# Shaping a minibinder for an HTH cro/C1-type domain

The target was an HTH cro/C1-type domain-containing protein from Candidatus Peregrinibacteria.

Target sequence: MGILVKKVAKNLKELRKQRGITQEEAADLCEMEYKQYQRYESNTLKDMRLSSIEKLAKGFGIEPSDLFAA

Starting binder sequence: DLEEIYRLVEEALRSNDDDDEELADAARDILREIRGIDGGDDEDDRADRLERLAIMLWPLLDILKRRGSRRARRLYRRLRRAARWIIRRVRRRQ

The predicted pose of the binder on its target:
């Protein structure tokens, strides 16, 4: 899970920067609590939740597997 | 349906002719997780393992999607369908 957490955090940061939005705006885009979104974009997450990954993918308009791209 | 996922993941590992370590690691982790599901008798632990399994399938799906062979595309489609099934089962318990 640690390697996967790092991949998701990196890809989220890139997606957010490509859109030119803040973490708060990205959380709103994904219909997530701001604090919850921050955990996914940082290396402080212990476990991923399926529902959160699906919200992130839906908010950014990508497939869930794209969050795991290298 | 876990048996189908197991067979598809084994095929991906077996047909890893290019010695792709990322594919092999992802596949082996999935096979280990499925074996843990079959070995457990706690319903809450089984539900947690199913959720981890669903998440772990996405890295393998990304690898298969990026390869270009006909076999990789077929494995991608079938695993993607099986992943949706697991996702639905996990969601019903949440």
């Amino acid at each position: 899970m640690g390697i996967l957490v790092k991949k998701v955090a990196k890809n989220l940061k890139e997606l957010r920067k490509q859109r030119g939005i803040t973490q708060e705006e990205a959380a709103d885009l994904c219909e997530m609590e701001y604090k919850q979104y921050q955990r996914y974009e940082s290396n402080t997450l212990k476990d991923m939740r399926l529902s959160s990954i699906e919200k992130l993918a839906k908010g950014f308009g990508i497939e869930p597997s794209d969050l795991f791209a290298a | 349906d876990l048996e189908e996922i197991y067979r598809l993941v084994e095929e991906a590992l077996r047909s890893n002719d290019d010695d792709d370590e990322e594919l092999a690691d992802a596949a082996r982790d999935i096979l280990r997780e499925i074996r843990g599901i079959d070995g457990g008798d706690d319903e809450d632990d089984r539900a947690d393992r199913l959720e981890r399994l669903a998440i772990m399938l996405w890295p393998l799906l990304d690898i298969l999607k990026r390869r270009g062979s006909r076999r990789a595309r077929r494995l991608y489609r079938r695993l993607r369908r099986a992943a949706r099934w697991i996702i639905r089962r996990v969601r019903r318990r949440q």

Every structure and binding outcome described here was computed rather than measured.

## Helix 3 and the surface around target L50 and F68

The first mutant was E51D/L61F/R91Q. Binder E51 had paired with target R49 and hydrogen-bonded to the backbone of target L50, while L61 grazed target S65 and R91 paired with target E54. Next to the starting design, the mutant was predicted to bind far worse and was dropped. It could not be placed reliably on the target, leaving the cause unclear.

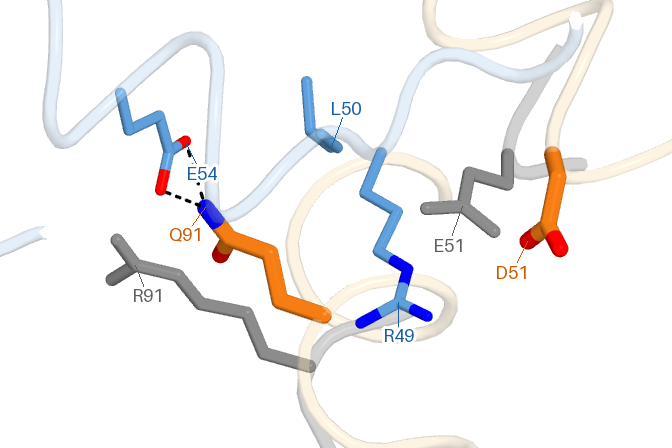
E51D and R91Q, with old side chains gray, new ones orange, and target R49, L50 and E54 blue. Only one of the repeated predictions is pictured each time, with dashes for its possible hydrogen bonds; the discussion ignores those that don't recur across predictions.

In D45E/E51D/W58F/D62A, E51D returned alongside a change at noncontacting D45. Binder W58 had covered target L50, I53, P64, S65 and F68, and D62 had touched target S65 and A69, close to acidic D66. With these substitutions, the starting design was far outperformed in the predictions, and the mutant became the running best. F58 kept the same partners, A62 met target F68 and A69, and binder R84 gained a salt bridge to target E63. Relief of charge repulsion and a better-fitting ring may both have helped.

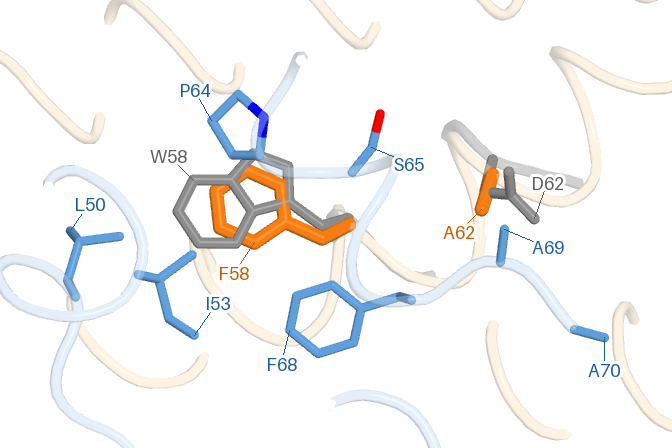
W58F and D62A beside target L50, I53, P64, S65, F68 and A69.

P59A/R81A replaced a proline lying against target L4 and F68 and an arginine with no lasting contact. The result was a tighter predicted binder than the running best, and it was kept. A59 still touched target L4, and binder D51 gained a hydrogen bond to the target L50 backbone. Removing a proline may have made helix 3 more regular, although neither substitution was tested alone.

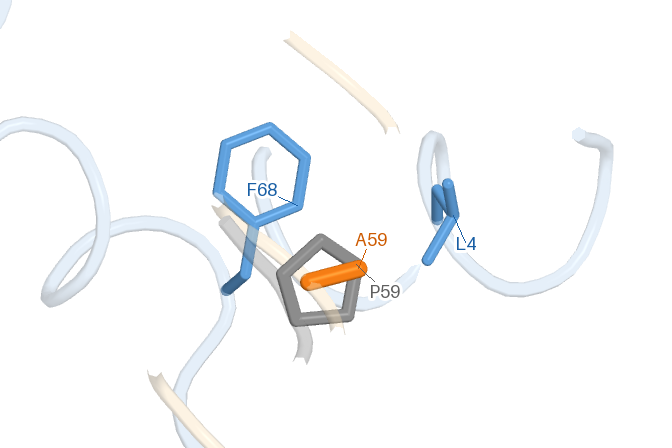
P59A beside target L4 and F68.

Before D48T/I55F/L61F, binder D48 brushed target R49, I55 rested on target M48, R49 and F68, and L61 met target S65. Next to the running best, this mutant bound worse in the model and was discarded. Both phenylalanines made contact, but binder D51 and A54 lost their hold on target L50, suggesting that the extra bulk shifted the helix.

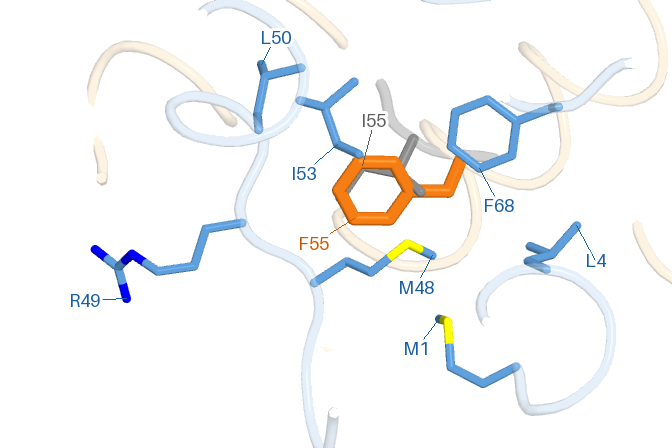
I55F with target M48, R49, L50 and F68.

D51E/A59I/A62P altered the aspartate engaging target R49 and L50 and the alanines facing target L4 and F68. The running best was predicted to be much the better binder, and stayed. E51 kept the backbone hydrogen bond without the salt bridge, and binder K65 lost its pairing with target D66. Proline may have distorted the helix, and isoleucine may have crowded a tight spot.

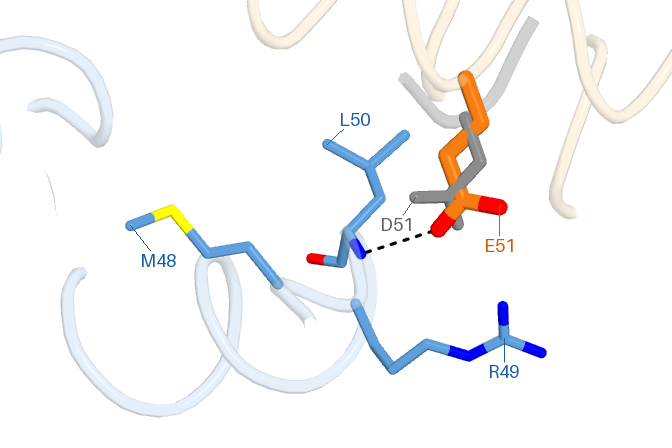
D51E beside target M48, R49 and L50.

D48L/I55L/F58Q revisited D48 and I55, both near target R49, and replaced the ring spanning target L50, I53, P64, S65 and F68. The result was a far looser predicted binder and was rejected. No dependable binding arrangement emerged. Putting polar glutamine on a largely hydrophobic patch was a plausible cause.

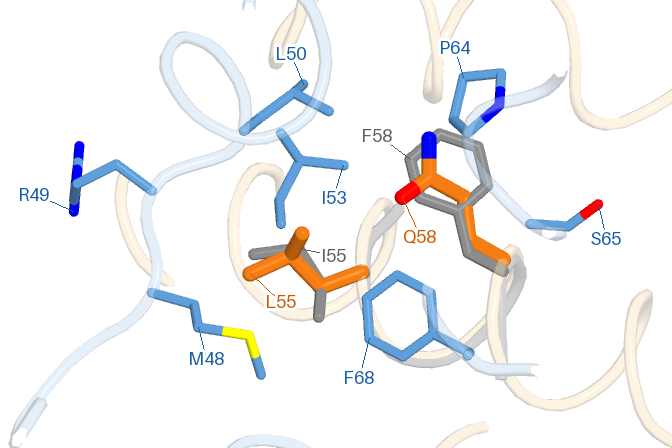
F58Q and I55L laid onto the earlier design's pose, with target M48, L50, P64 and F68.

## The flanks at target E54, L4 and S65

In E33R/I87S/V90I, binder E33 had no regular partner, whereas helix 4 residues I87 and V90 leaned on target L50, with I87 also against target E54. Next to the running best, the mutant was predicted to bind better and took its place. S87 hydrogen-bonded to target E54, while I90 only skimmed target L50 and R33 brushed target M1. Binder M56 also reached target L4. A small hydroxyl plausibly suited the target's carboxylate better than a hydrocarbon did.

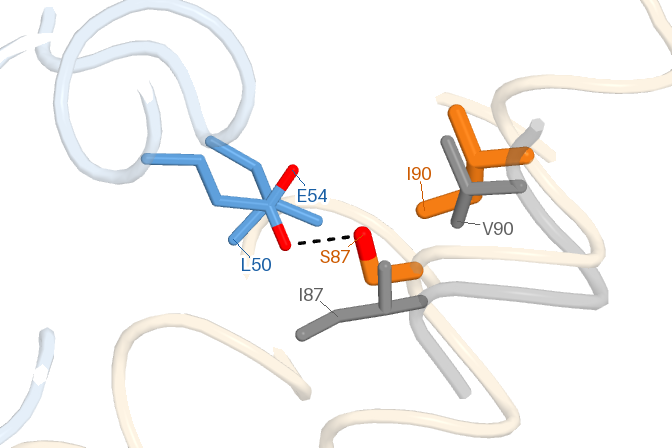
I87S and V90I beside target L50 and E54.

F58Y/R66Y changed the ring on target L50, P64, S65 and F68 and an arginine just reaching target A70. The running best was roughly matched in predicted binding, and was retained. Y58 preserved the ring's contacts and Y66 settled against target A69, so the extra hydroxyl at binder position 58 seemed tolerated.

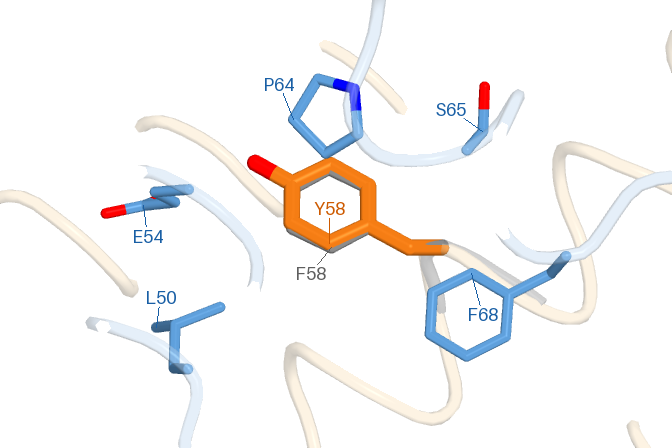
F58Y among target L50, E54, P64, S65 and F68.

Before R33Y/M56W/R66I/R91K, binder R33 and R66 grazed target M1 and A70, M56 touched target L4, and R91 paired with target E54. The resulting binder was computed to be far looser than the running best and was dropped. W56 contacted target M1 and L4 and K91 kept the salt bridge, but Y33 and I66 found no partners and binder L61 left target S65. Tryptophan's bulk may have interfered, though these contacts did not explain so large a loss.

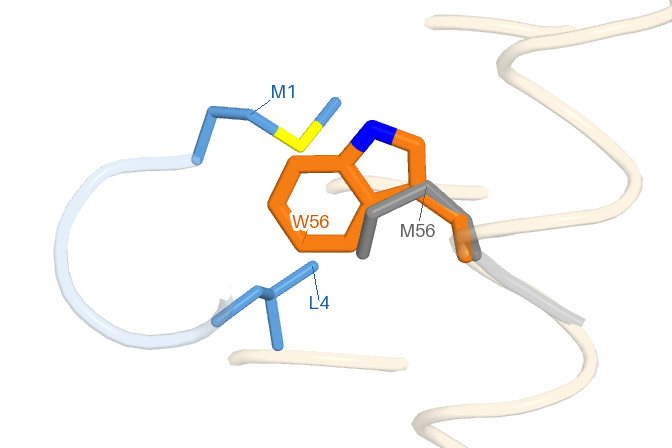
M56W beside target M1 and L4.

L61V/R84E shortened the leucine on target S65 and reversed the charge paired with target E63. Compared with the running best, this mutant bound better in the prediction and was carried forward. V61 stayed on target S65, joined by binder A62 and a hydrogen bond from binder K65. E84 made no lasting contact, and binder R66 approached the like-charged target K7. Closer seating around target S65 may have outweighed these electrostatic costs.

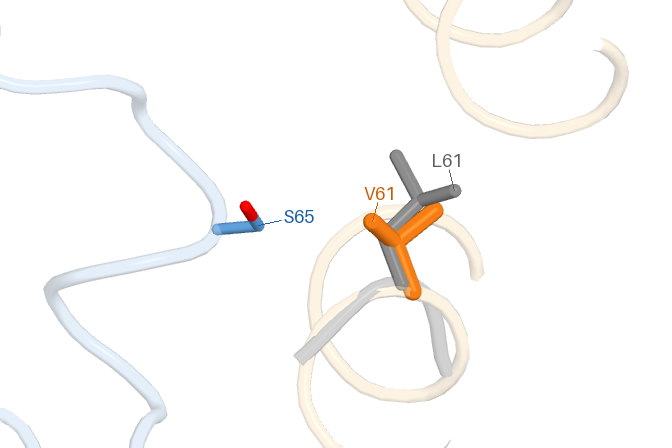
L61V beside target S65.

## Helix 4 and target E54 and E63

Y6E/S87I changed a tyrosine outside the interface and the serine bonded to target E54. The running best remained the better predicted binder. I87 pressed against target L50 and E54, but that packing apparently did not make up for the lost hydrogen bond.

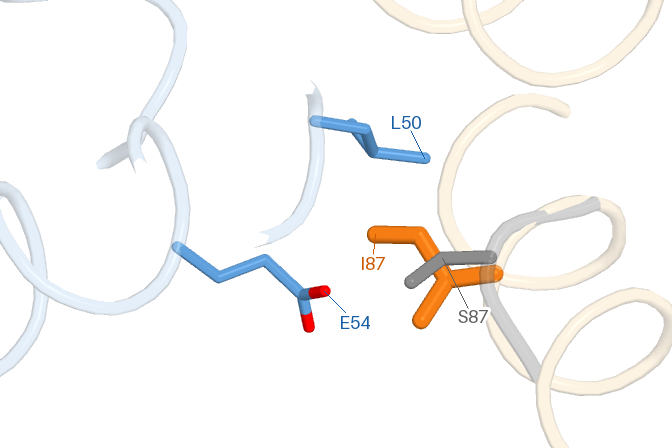
S87I beside target L50 and E54.

S69T/R80N involved a noncontacting loop serine and an arginine at the edge of target E63. The result was predicted to be about as tight as the running best and was not adopted. Neither new residue held a contact, suggesting that binder R80 had contributed little.

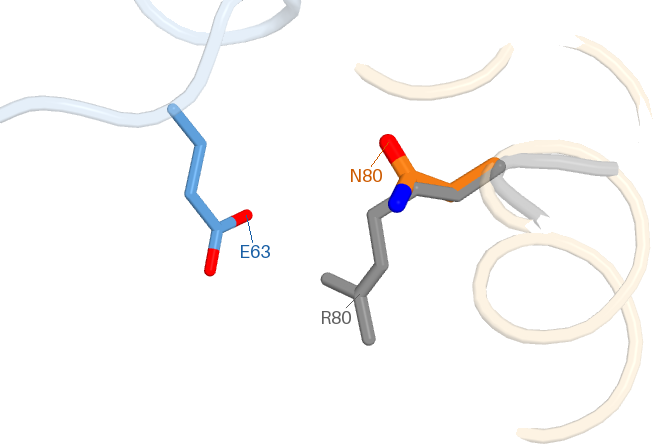
R80N with target E63.

R35D/S87I again replaced the serine bonded to target E54, now together with a noncontacting arginine. Next to the running best, it was predicted to bind worse and was set aside. I87 again lay against target L50 and E54, while binder R52 gained bonds to target D47 and M48. Two losses with different companions pointed to S87I as the likely cause.

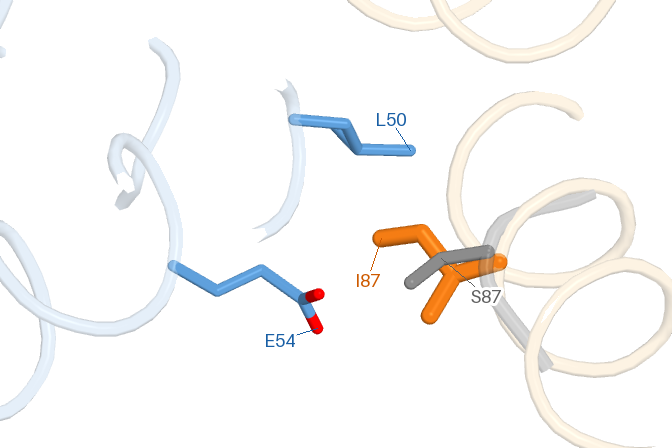
S87I with target L50 and E54.

## The ends of helix 3

E43P/A47N changed two residues early in helix 3, neither in steady contact with the target. The running best was about matched in modelled binding, and stayed. Both new residues remained off the interface, which probably explained why even proline was tolerated.

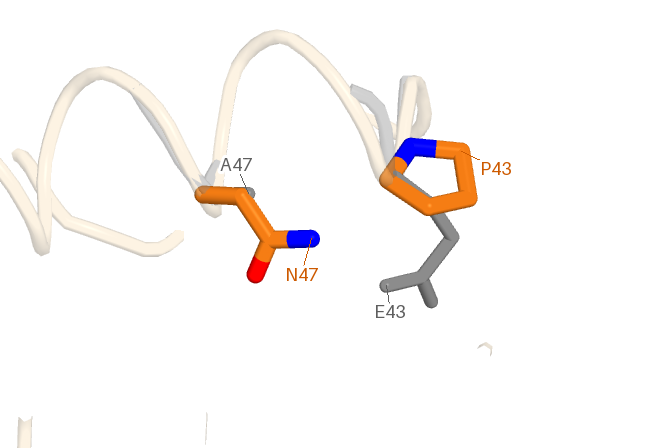
E43P and A47N, with no target residue close enough to draw.

D19G/D42G/R66G removed two noncontacting loop aspartates and the arginine near target K7. The resulting binder was expected to be about as tight as the running best and was not kept. The like-charge pairing vanished and binder R52 paired with target D47, but binder K65 lost its hydrogen bond to target S65. These effects may have cancelled.

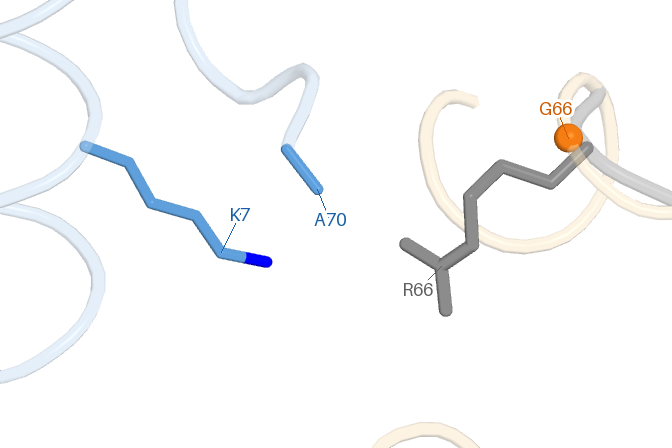
R66G with target K7 and A70.

## The central face of helix 3

Before D51E/I55V/E84D/S87K, binder D51 held the target L50 backbone, I55 covered target M48, R49, L50 and F68, E84 had no partner, and S87 bonded to target E54. Against the running best, the mutant was predicted to bind far worse and was rejected. E51 kept the backbone bond and K87 formed a salt bridge with target E54, but V55 no longer reached target M48 or R49. Thinner central packing may have contributed.

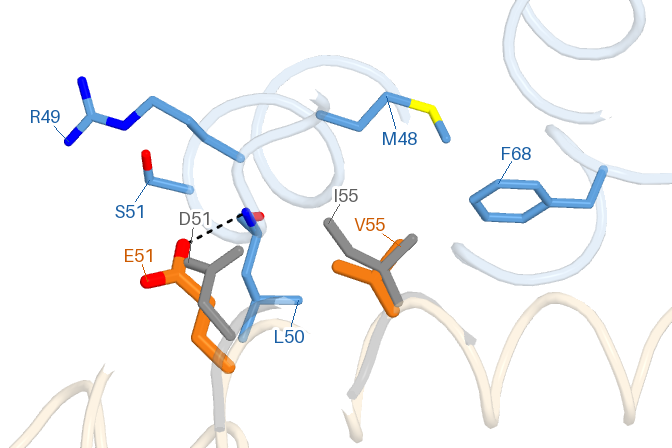
I55V and D51E beside target M48, R49, L50, S51 and F68.

R33K/D51T/A59V/A62M replaced the arginine brushing target M1, the aspartate on target L50, and the alanines against target L4, S65 and F68. The running best was by far the better predicted binder and was retained. The mutant had no reliable placement, perhaps because larger side chains did not fit where the alanines had been.

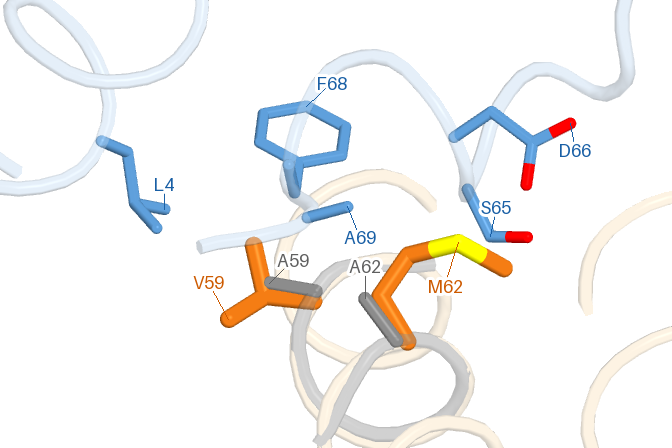
A62M and A59V laid onto the earlier design's pose, with target L4, S65, D66, F68 and A69.

## The whole interface

The best design overall was the L61V/R84E mutant, which also carried E33R/D45E/E51D/W58F/P59A/D62A/R81A/I87S/V90I. Its interface was modelled with confidence, and it was predicted to bind far better than the start.

Final binder sequence: DLEEIYRLVEEALRSNDDDDEELADAARDILRRIRGIDGGDDEDERADRLDRLAIMLFALVAILKRRGSRRARRLYRRLRAAAEWISRRIRRRQ

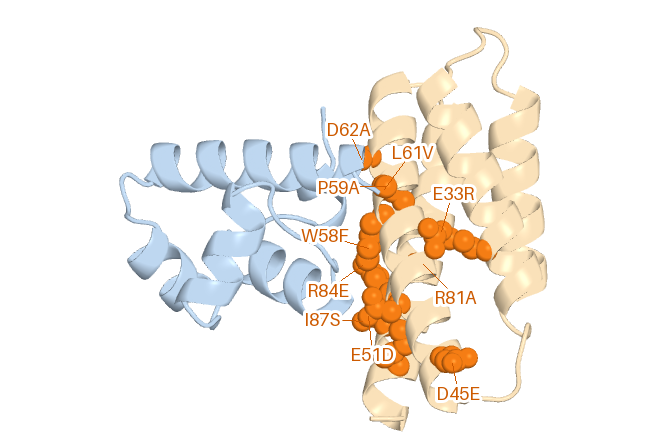
The final complex, with the target pale blue, the binder pale orange, and side chains that differ from the start as orange spheres.

The predictions favored a binder whose helix 3 lay closely across target L4, L50 and F68. That meant phenylalanine or tyrosine at binder position 58, isoleucine at 55, methionine at 56, alanines at 54, 59 and 62, and a compact valine at 61. Polar contacts ringed this core: binder D51 to the target L50 backbone, S87 and R91 to target E54, K65 to target S65 and D66, D48 to target R49, and E22 to target K7.

Because substitutions came in groups, individual preferences remained inferences. The predictions disfavored mutants with bulkier residues on the helix 3 contact face, proline at binder position 59 or 62, an acid at 62, glutamine at 58, a shorter side chain at 55, or isoleucine in place of the hydrogen-bonding serine at 87.